Side-chain changes in a minibinder against an AsnC family regulator

The target was an AsnC family transcriptional regulator from Pseudomonadota, or possibly one domain of it.

Target sequence: MTFIVMVELERERIDQLDAFRRIVRKEVQVQQCYYVTGEADFTLICTARNMADFEALTQRLFFENANVRRFRTSVVMDRAKVGLSVSTEEE

Starting binder sequence: GRRPESPEERMARVARLFGSYTSDETRRRLEELVERAAGGDPRALSELVNFVHNSWLFRRAAGIERGEDPETVERFRAEVLEIFDEMIDRIARR

Every structure and effect on binding described here is a computed prediction, plausible but never measured.

The first variant, D85I, ranked lower than the starting design. D85, in binder helix 4, had rested against target N50 and M51 and hydrogen-bonded to the M51 backbone. Isoleucine has no polar side-chain atoms to make that bond, which may explain why the variant could not be placed reliably on the target.

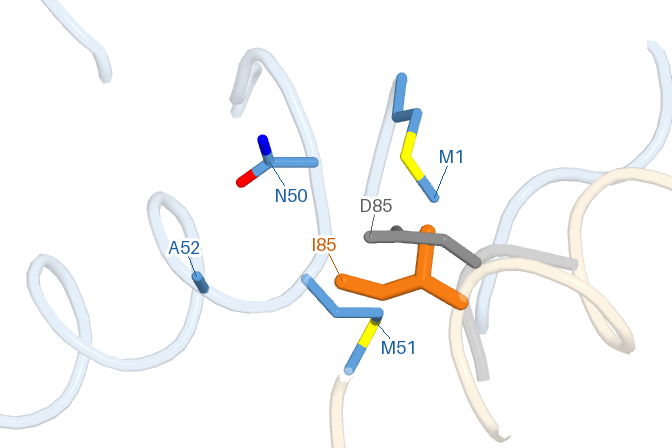
D85I laid onto the parent's pose near target M1, N50, M51 and A52, with the old side chain gray, the new one orange and target residues blue. Here and below, any dashes link polar atoms that lie close in one sampled model; some don't hold up in repeat predictions, and the text doesn't count them.

With R77G/D85E, the modelled interface deteriorated. Glycine removed the helix 4 arginine that had formed a salt bridge with target E55, while glutamate kept the charge at position 85 but extended its reach. No dependable pose emerged, and either change could have been responsible.

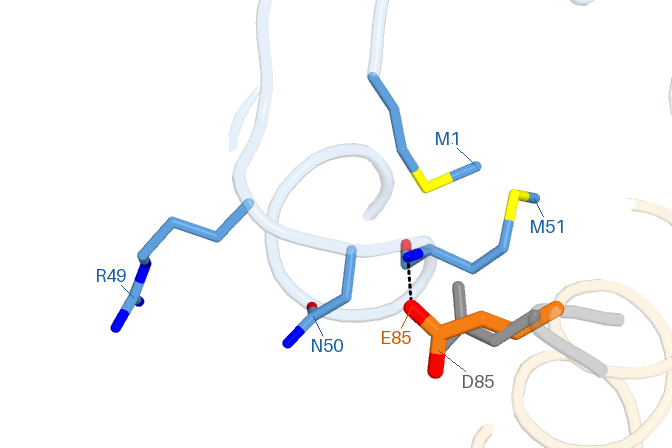
D85E with target M1, R49, N50 and M51.

L57I/D85N also came out behind in the prediction, with its placement uncertain. L57, in binder helix 3, had made no consistent target contact, though a beta-branched replacement can strain a helix. Asparagine is close to aspartate in size but, lacking the charge, may be a weaker partner for the M51 backbone. The two effects could not be separated.

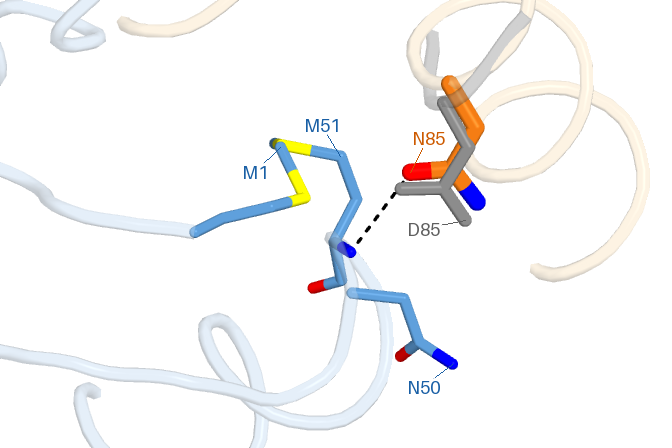
D85N with target M1, N50 and M51.

N50I was predicted to be harmful. The binder's N50, in helix 3, had lain against target R72 and T73 and hydrogen-bonded to the T73 backbone. The variant had no well-defined pose, suggesting that this target strand needed a polar partner that a hydrocarbon side chain could not supply.

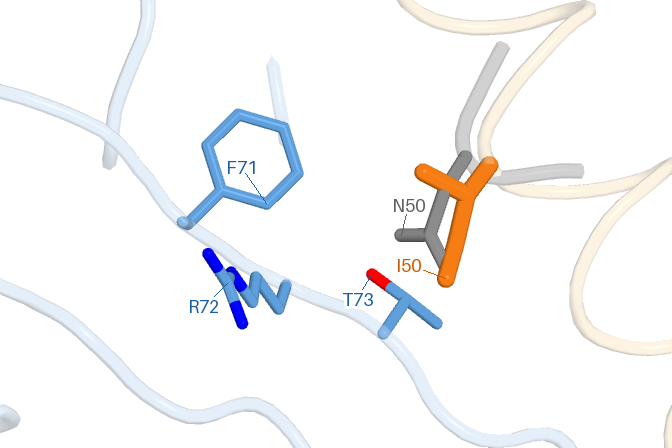
Binder change N50I with target F71, R72 and T73.

R77Q ranked about level with the parent and was not kept. The shorter, neutral glutamine gave up the salt bridge to target E55 and made no lasting contact in its place. In this parent, the charge pair apparently contributed little.

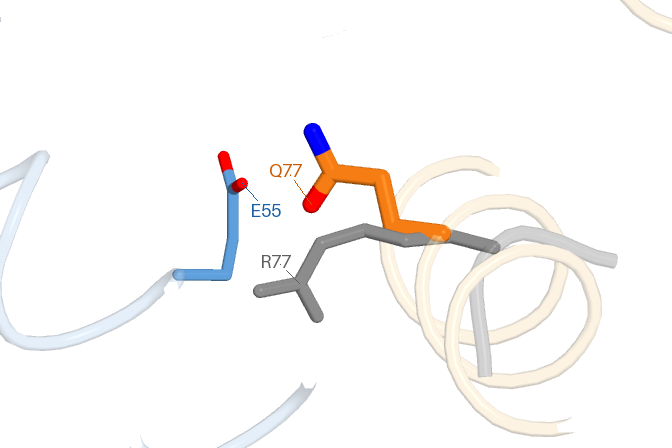
R77Q with target E55.

S46D/D85Y ranked lower. S46, in binder helix 3, had hydrogen-bonded to the backbone of target T73. Aspartate brought a negative charge there, while tyrosine put a bulky ring in place of the short side chain bonded to target M51. Both backbone contacts were thus at risk, and no trustworthy pose remained to show which mattered more.

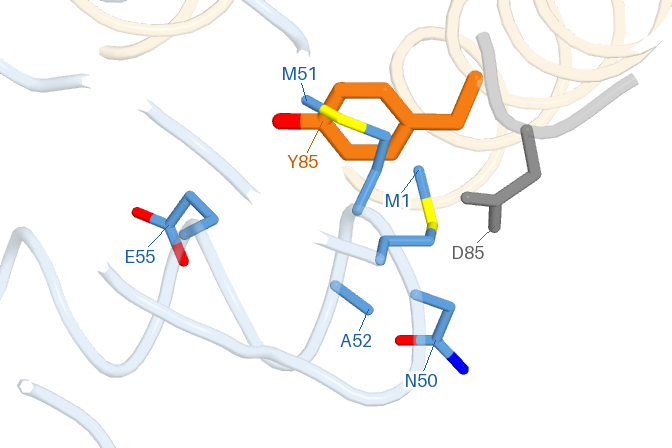
D85Y laid onto the parent's pose near target M1, N50, M51, A52 and E55.

R77K/I88L was predicted to be harmful, and its position on the target was unresolved. Lysine preserved the positive charge that had faced target E55. I88, in binder helix 4, had nestled among target M1, M51, V75 and M77, and leucine is equally hydrophobic but branches differently. Since glutamine had been tolerated at 77, a poorer fit at 88 was the likelier cause, though it was not tested alone.

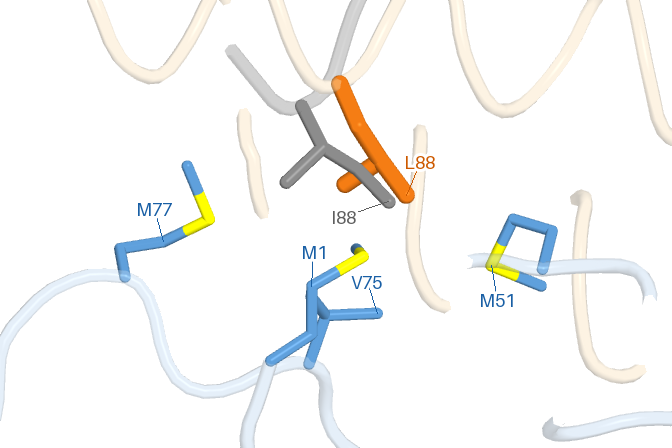
I88L with target M1, M51, V75 and M77.

N54S/A92K improved the modelled interface and became the parent. In binder helix 3, N54 had only grazed target F71, and serine made no regular contact. Near the end of helix 4, A92 had scarcely reached target M77, whereas lysine lay against it. The methylene groups of lysine can cover a hydrophobic neighbour while its charge stays in water, a plausible source of the gain, although the serine may have contributed.

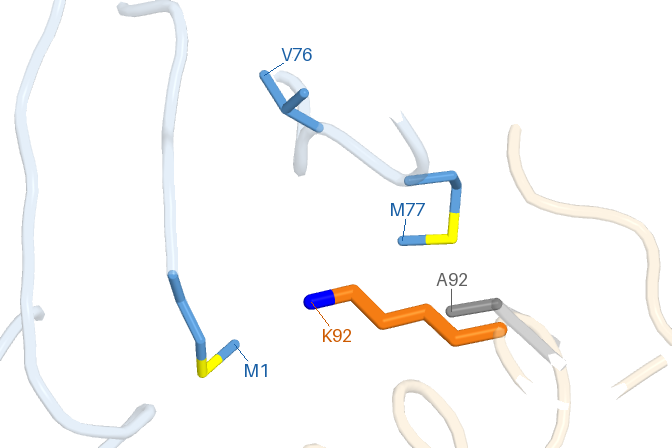
A92K with target M1, V76 and M77.

H53L/F84I came out ahead in the prediction and was carried forward. H53, in binder helix 3, had contacted target F54 and F71; leucine kept these contacts and also reached E55. In helix 4, isoleucine met target M51 just as phenylalanine had, and binder V49 gained contact with target V75. Leucine may suit the two aromatic rings better than the more polar histidine, and the smaller residue at 84 may have let the helices settle, but neither change was isolated.

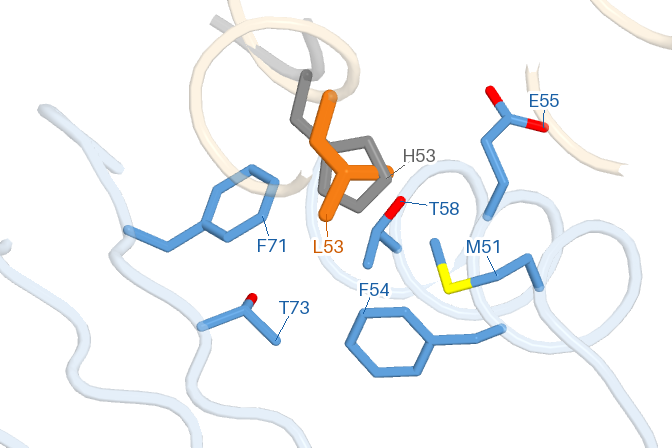
H53L with target M51, F54, E55, T58, F71 and T73.

R77N was predicted to be harmless but offered no advantage, so the parent stayed. The salt bridge to target E55 disappeared, while binder S46 recovered a hydrogen bond to the T73 backbone that had faded in the parent. As with glutamine, the charge pair seemed dispensable.

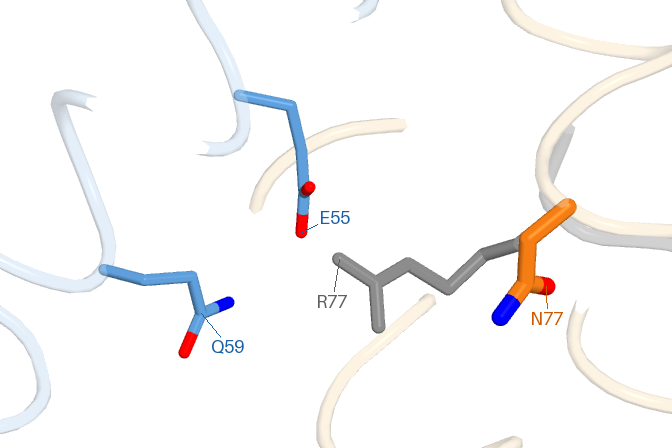
R77N with target E55 and Q59.

The modelled interface deteriorated sharply with S46L/L81V, and no credible pose was found. S46 had only brushed target T73 in this parent, and leucine added bulk there with no capacity for a side-chain hydrogen bond. L81, in binder helix 4, had covered target M51, A52 and E55, which the shorter valine might struggle to reach. Crowding at one site or a gap at the other could account for the result.

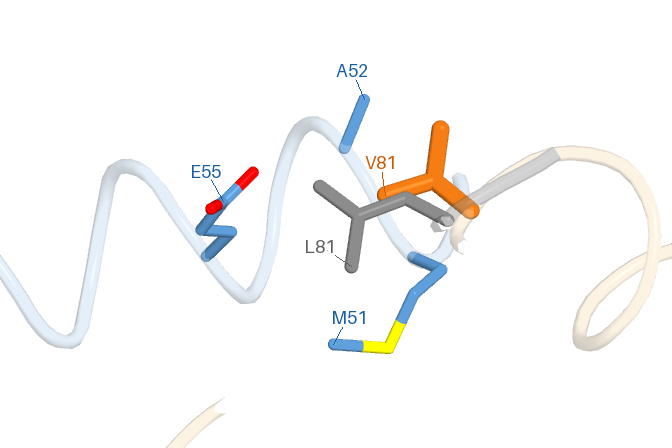
L81V with target M51, A52 and E55.

L45A/N50S ranked far lower. Alanine lost the contact that L45, in binder helix 3, had made with target M77. Serine at 50 lost the bond to the T73 backbone and merely skimmed target T73, S74 and V75. The binder shifted: its S54 took up a bond to the T73 backbone, L53 traded target F54 and E55 for M51, L57 reached E55, and V49 left V75. The two original side chains had probably helped hold helix 3 in register, and the new contacts did not compensate.

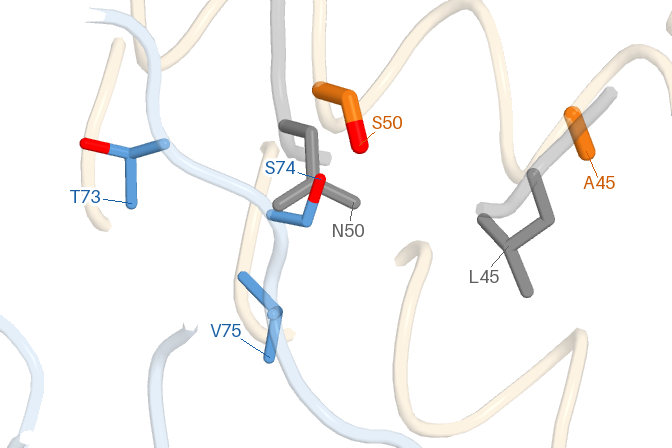
Binder changes N50S and L45A near target T73, S74 and V75, with the old binder laid onto the new pose.

L81F was predicted to be helpful and became the parent. Phenylalanine covered the same target residues as leucine, M51, A52 and E55, presumably filling the space more completely. Its neighbours gained as well: binder L53 reached M51, and R77 now leaned on A52 and hydrogen-bonded to its backbone.

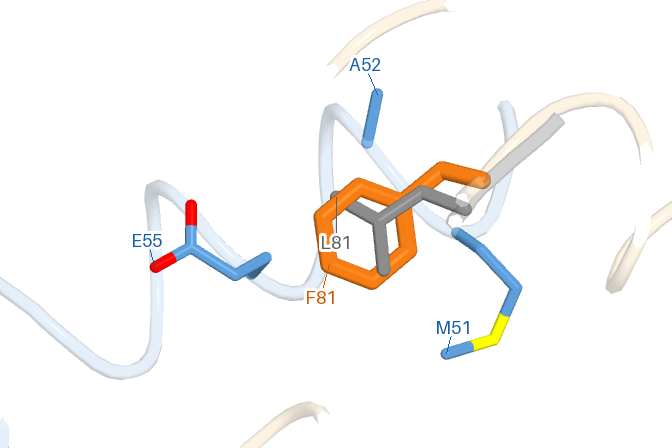
L81F with target M51, A52 and E55.

S55R came out behind in the prediction. Neither serine nor arginine at this position in binder helix 3 engaged the target consistently, and binder V49 even gained contact with target M51. The contacts did not explain the decline.

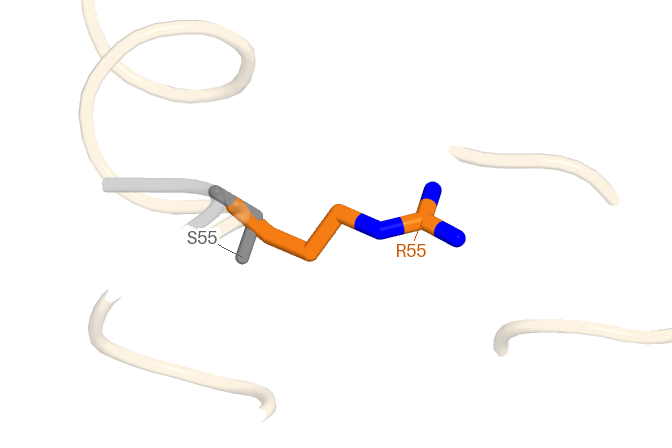
S55R, with no target residue close enough to be drawn.

R77K ranked far below the parent. Lysine kept the salt bridge to target E55 but lost both the packing against A52 and the bond to its backbone. Binder L57, which lay against target Q59 and F63 in this parent, also lost Q59. Arginine's broad guanidinium group can serve several partners at once, and its value here probably lay in the A52 contacts. These had appeared only with L81F, which would explain why glutamine and asparagine were tolerated earlier.

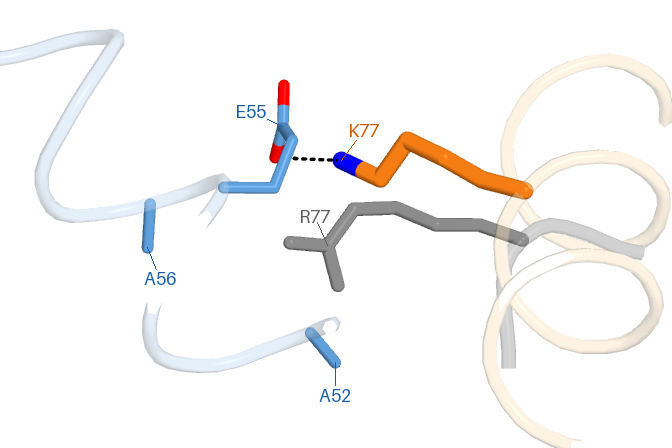
R77K with target A52, E55 and A56.

Y21F/R77K was likewise predicted to be very harmful. Position 21, in binder helix 1, had no persistent target contact with or without its hydroxyl group. Lysine this time held neither A52 nor E55, and binder L57 left target Q59 and F63, although binder R59 reached F63. Because R77K alone had caused a large drop, there was no need to blame Y21F.

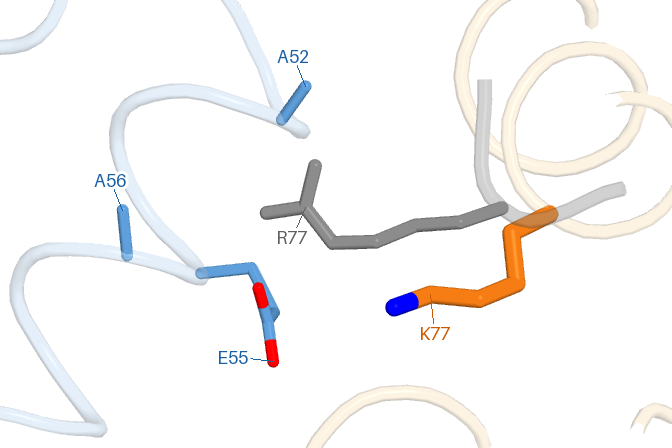
R77K, from the Y21F/R77K variant, with target A52, E55 and A56.

The best design carried H53L/N54S/L81F/F84I/A92K. It ranked far above the starting design, and its interface was predicted with confidence.

Final binder sequence: GRRPESPEERMARVARLFGSYTSDETRRRLEELVERAAGGDPRALSELVNFVLSSWLFRRAAGIERGEDPETVERFRAEVFEIIDEMIDRIKRR

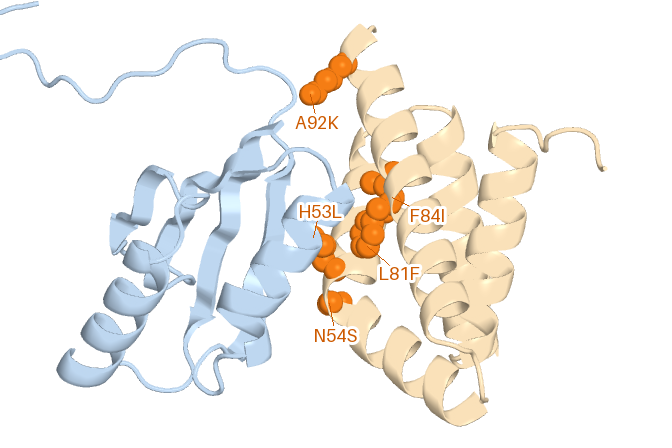
The whole final complex, with the target pale blue, the binder pale orange and the side chains that differ from the start as orange spheres.

For this target, the predictions favored hydrophobic coverage of M51 and its surroundings by binder helices 3 and 4. Phenylalanine at binder position 81 covered target M51, A52 and E55, and was the only change shown to help on its own. Leucine at 53 lay against target F54 and F71, isoleucine at 84 against M51, and isoleucine at 88 among M1, M51, V75 and M77. At the margins, binder V49 met target V75, W56 met E55, L57 met Q59 and F63, and I91 and K92 met M77.

The predictions also favored polar side chains matched to the target's backbone: asparagine at binder position 50 for T73, aspartate at 85 for M51 and, once F81 was present, arginine at 77 for A52, with a salt bridge to E55 besides. They argued against isoleucine at 50 or 85, arginine at 55, and lysine at 77 even though it preserves the charge. Other replacements at 50 and 85, smaller residues at 45 and 81, aspartate or leucine at 46, isoleucine at 57 and leucine at 88 were disfavored only in paired changes, so they call for caution without being ruled out.